Editing a nanobody against a DUF5615 protein

The starting design is a nanobody modelled against a DUF5615 domain-containing protein from the Parcubacteria group. All structures and binding outcomes here are predicted; none is measured.

Target: MIAIIDEDLPRKLGGSLKKLGWGIKDVRDFGLGGKPDKEIISFAKECKAVLFSSDKDFANISKYPPKDYYGIVILDFPNEVSTDFIMEETERDLVKISPEDFKGNLIIIEPGKIRIRK

Starting nanobody: QVQLVESGGGLVQAGGSLRLSCAASGRTSSINLMAWFRQAPGKEREFVAAVLRSGLIFYADSVKGRFTISRDNAKNTVFLQMNSLKPEDTAVYYCAADTADEPNGPGGLPLYWGQGTQVTVSS

Residues are numbered sequentially along each chain, not by an antibody scheme. Binder L33, F47 and P110 gather around target F30. In CDR2, L52, S54 and L56 meet target E46, while F58 lies against target L32 and F43. CDR3 runs along the target strand from G23 to K25. Two salt bridges join binder D98 to target K25 and binder D61 to target K35. Each variant edits the parent, the best nanobody so far.

1. F58→Y and P103→Y change the ring against target L32 and F43 and a proline touching target I2, G23 and K25. Versus the parent, this variant is predicted to be the weaker binder. It has no reliable pose, so contacts cannot explain the loss.

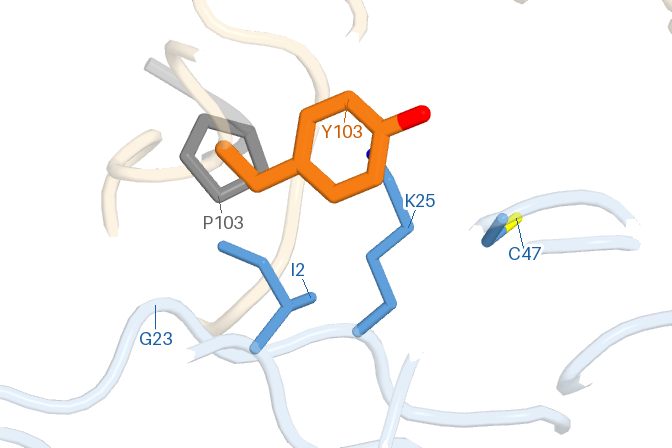
P103→Y beside I2, G23, K25 and C47, with the old side chain gray, the new orange and target residues blue. Throughout, dashed lines are the polar contacts of just the one model drawn; the text follows the consensus of the predictions, so the two can differ.

2. D98→P and L109→D replace the salt-bridge partner of target K25 and a leucine against target D29. The pair is predicted to be very harmful to binding. Its placement is uncertain, but losing the bridge and putting an acid near D29 could both hurt.

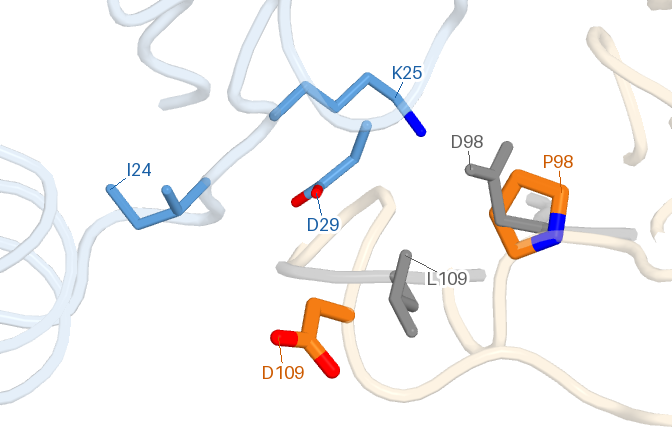
D98→P and L109→D laid onto the parent's pose, with target I24, K25 and D29.

3. L109→G removes the side chain resting on target D29. Predicted affinity holds steady, and the parent stays. Glycine only grazes target D29 and F30, while binder L33 reaches target F43 and binder A100 reaches target C47. These gains may offset contacts lost here and at binder L56 and P103.

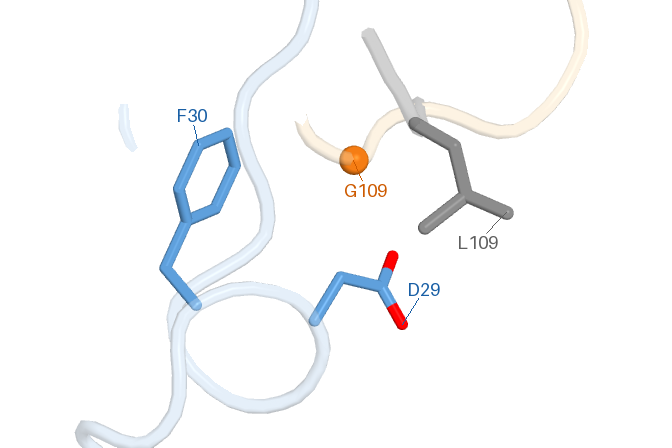
L109→G with target D29 and F30.

4. L52→M and D98→I alter a contact with target E46 and the bridge to target K25. Versus the parent, this variant is expected to be the weaker binder. No dependable pose emerges; isoleucine's inability to pair with lysine is a plausible cause, though methionine may contribute.

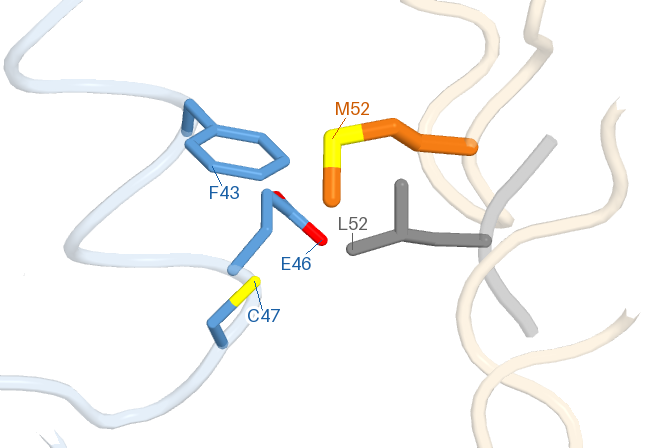
L52→M with target F43, E46 and C47.

5. S54→D and L109→M replace a serine hydrogen-bonded to target E46 and the leucine on target D29. Together they are predicted to harm binding. The geometry is unresolved, but aspartate could repel E46.

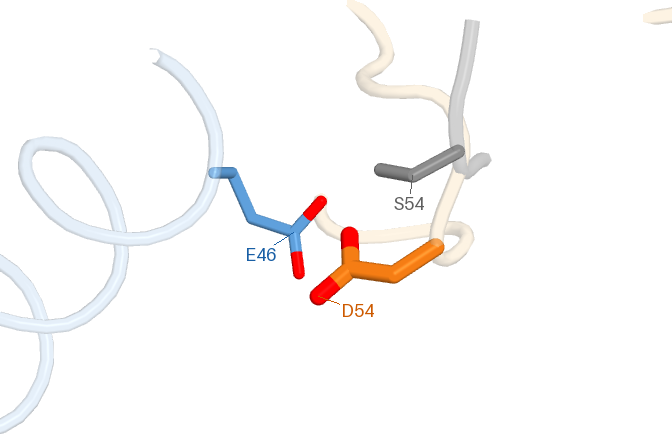
S54→D with target E46.

6. L56→F and P110→M change residues lying on target E46 and F30, respectively. Predicted affinity improves greatly, and this becomes the parent. F56 spans target S42 and E46, M110 keeps the F30 contact, and binder N32 hydrogen-bonds to E46's backbone, although binder P103 loosens. The larger side chains probably bury more surface, but neither edit can be credited alone.

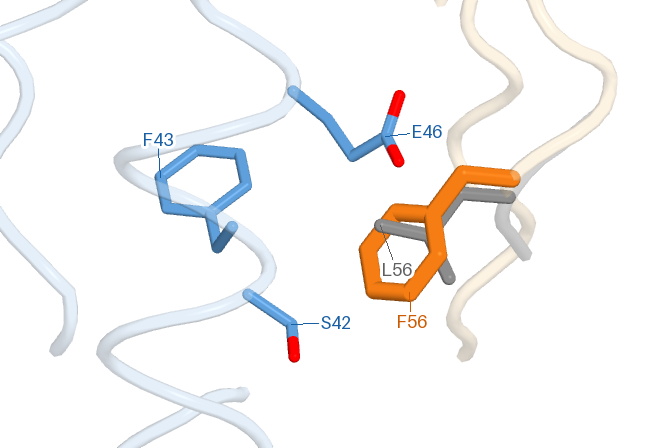
L56→F with target S42, F43 and E46.

7. P103→T replaces a proline now only skimming target I2 and G21 through G23. Versus the parent, the variant is modelled as the weaker binder. Threonine meets G23, and binder G108 loses a backbone hydrogen bond to target K18. These small shifts explain little; perhaps proline's rigidity helps shape the loop.

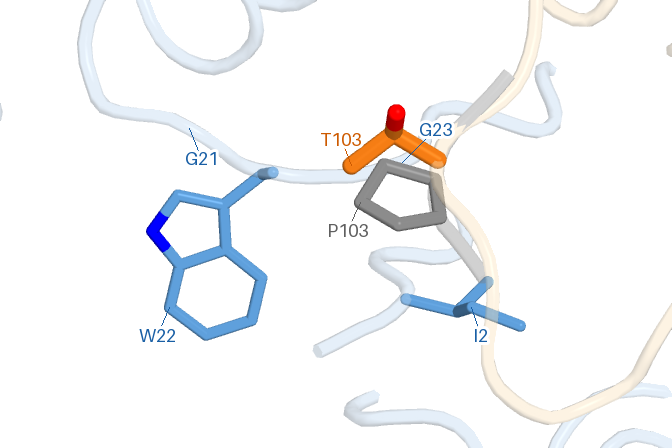
P103→T with target I2, G21, W22 and G23.

8. P103→E and G105→Y change that same proline and a glycine brushing target K18. The pair is predicted to be inconsequential for binding and is not kept. Y105 covers target I2, W22 and G23 and hydrogen-bonds to G21 and K25, while E103's backbone bonds to target M1. Hydrogen bonds lost from binder N104 and G108 may cancel these gains.

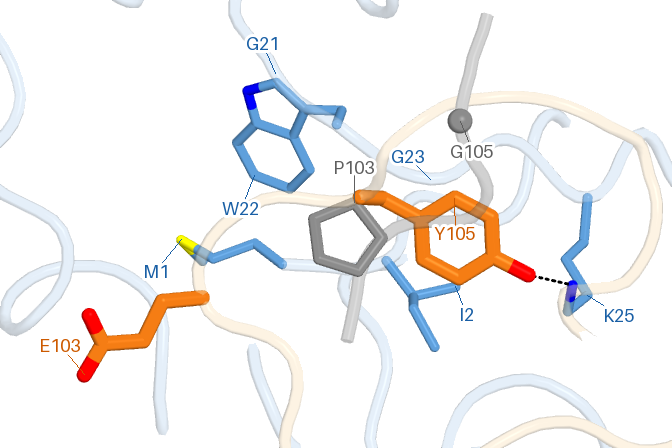
P103→E and G105→Y with target M1, I2, G21, W22, G23 and K25, the parent laid onto the new pose.

9. L52→V and E102→L replace a leucine against target E46 and C47 and a glutamate grazing target I2. Computed affinity is about level, so the parent stays. Valine retains only the E46 contact, and L102 remains peripheral, suggesting that both positions have some latitude.

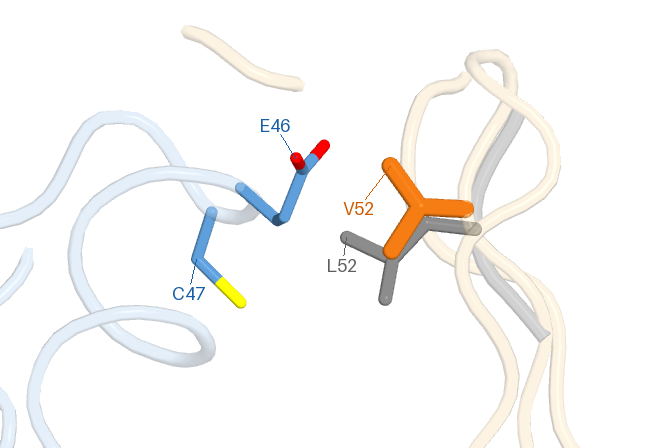
L52→V with target E46 and C47.

10. Y59→F and D98→L change a tyrosine without lasting target contact and the aspartate paired with target K25. This variant is predicted to be a much weaker binder than the parent. It cannot be placed reliably, and the missing negative charge is again the likeliest cause.

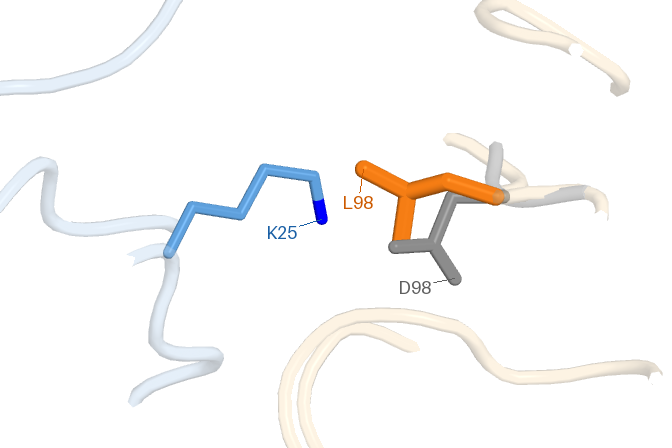
D98→L laid onto the parent's pose, with target K25.

11. F58→Y and L109→N alter the ring against target F30, L32 and F43 and the leucine on target D29 and F30. The modelled effect on binding is harmful. N109 gains hydrogen bonds to target K25 and D29, but Y58 loses target F30 and binder F56 loses target S42. The new bonds may not repay the cost of stripping water from polar groups.

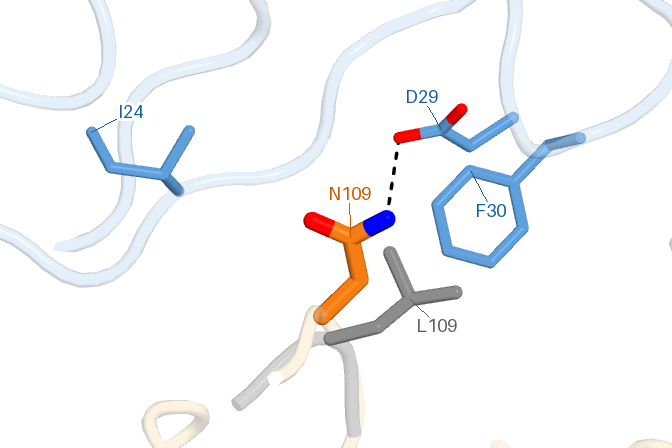
L109→N with target I24, D29 and F30.

12. L33→P and L109→M replace one leucine touching target K25 and another on target D29 and F30. Predicted affinity declines sharply. No clear pose results; proline may distort the backbone at the end of CDR1, though methionine could share the blame.

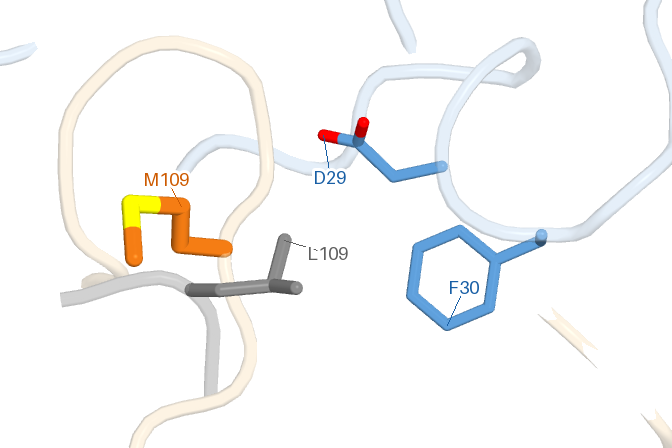
L109→M with target D29 and F30.

13. S54→K and P103→S change the serine bonded to target E46 and the proline near target I2 and G23. Versus the parent, this is expected to be a far weaker binder. Despite its opposite charge, lysine scarcely reaches E46. S103 meets I2, while binder N104 and G108 lose hydrogen bonds. Position 54 may need serine's short reach more than a charge.

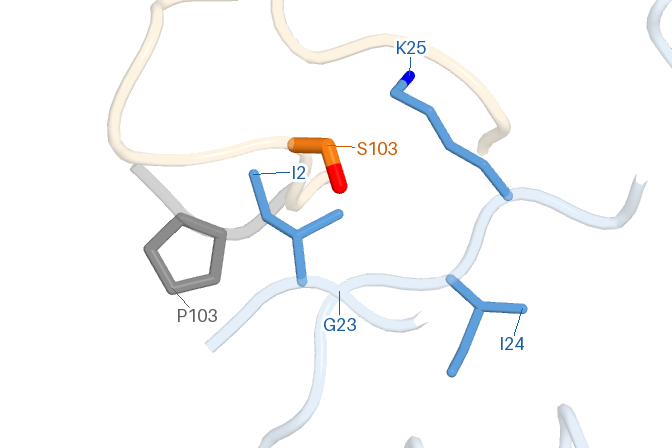
P103→S with target I2, G23, I24 and K25, the parent laid onto the new pose.

14. A100→L enlarges an alanine just within reach of target I2, C47 and K48. The edit is predicted to benefit binding and is carried forward. Leucine settles against target K25 and C47, and binder L109's backbone bonds to K25. Filling this space with a nonpolar side chain apparently outweighs contacts lost at binder N32, L33 and G108.

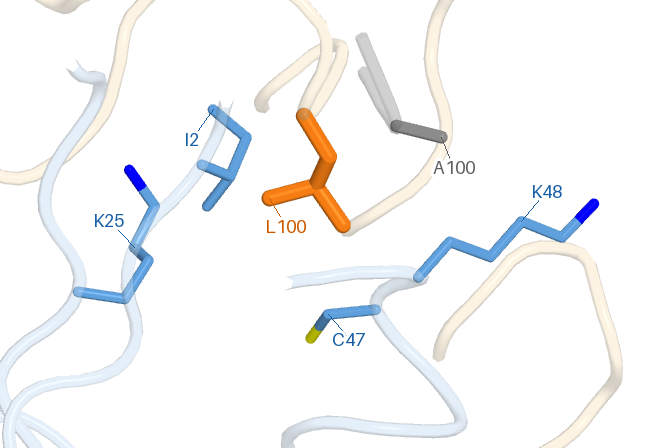
A100→L with target I2, K25, C47 and K48.

15. G108→D replaces a glycine lightly touching target K18. Expected affinity holds steady, and the edit is dropped. Aspartate forms no salt bridge with K18, probably because it sits too far out at the rim.

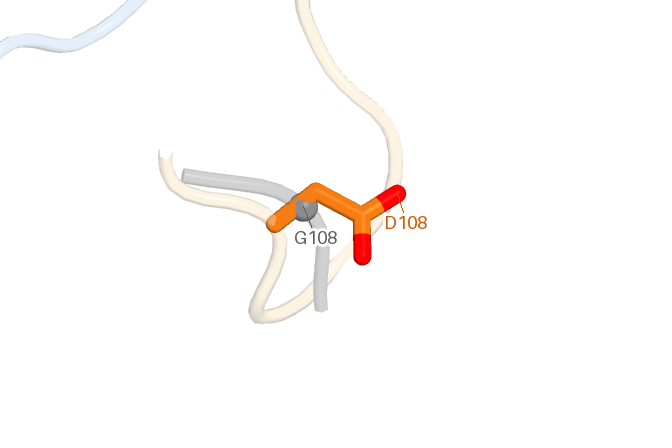
G108→D, with no target residue close enough to draw.

16. F58→L and G105→Y replace the ring on target F30, L32 and F43 and the glycine near target K18. This variant is predicted to be a stronger binder than the parent, and both edits are kept. L58 retains the L32 and F43 contacts, while Y105 covers target I2, W22 and G23 and bonds backbone to backbone with G21. Binder L100 shifts from target K25 to I2. Broader coverage may explain the gain, but tyrosine brought no net benefit in variant 8, so the credit belongs to the pair.

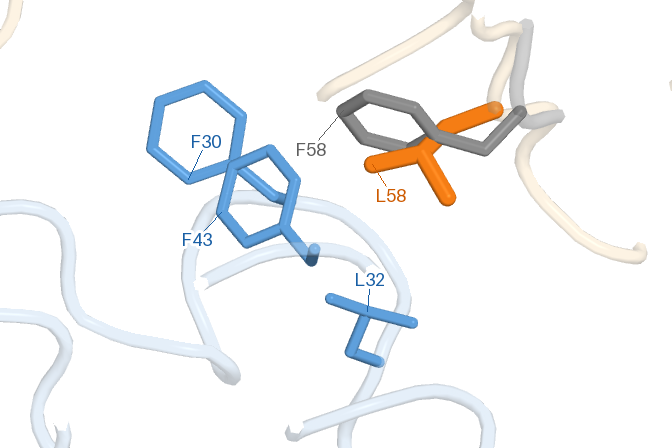
F58→L with target F30, L32 and F43.

The best design overall carries L56→F, F58→L, A100→L, G105→Y and P110→M. Its interface is confidently modelled, and it is predicted to bind far better than the start.

Final nanobody: QVQLVESGGGLVQAGGSLRLSCAASGRTSSINLMAWFRQAPGKEREFVAAVLRSGFILYADSVKGRFTISRDNAKNTVFLQMNSLKPEDTAVYYCAADTLDEPNYPGGLMLYWGQGTQVTVSS

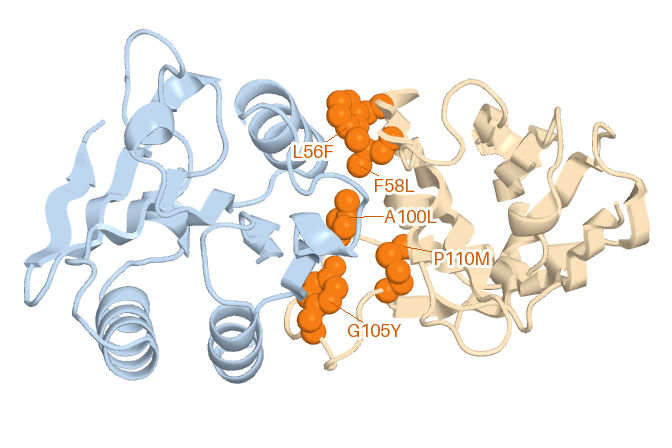
The final complex, with the target pale blue, the binder pale orange and side chains that differ from the start as orange spheres.

The predictions favor broad nonpolar coverage around a few polar anchors. Binder L33, F47, L109 and M110 surround target F30; binder L52, F56 and L58 cover the target helix from S42 to C47; and binder L100 and Y105 meet around target I2. Leucine at 100 is the only gain isolated by a single edit. Aromatics at 56 and 105, leucine at 58 and methionine at 110 are favored in combination.

The favored anchors are binder D98 for target K25 and a small hydrogen-bonding S54 for target E46; binder D61 keeps its bridge to target K35 but is untested. The predictions discourage nonpolar replacements at binder position 98, either charge at 54, tyrosine at 58 and proline at 33, all on evidence from paired edits, as well as threonine at 103, tested alone.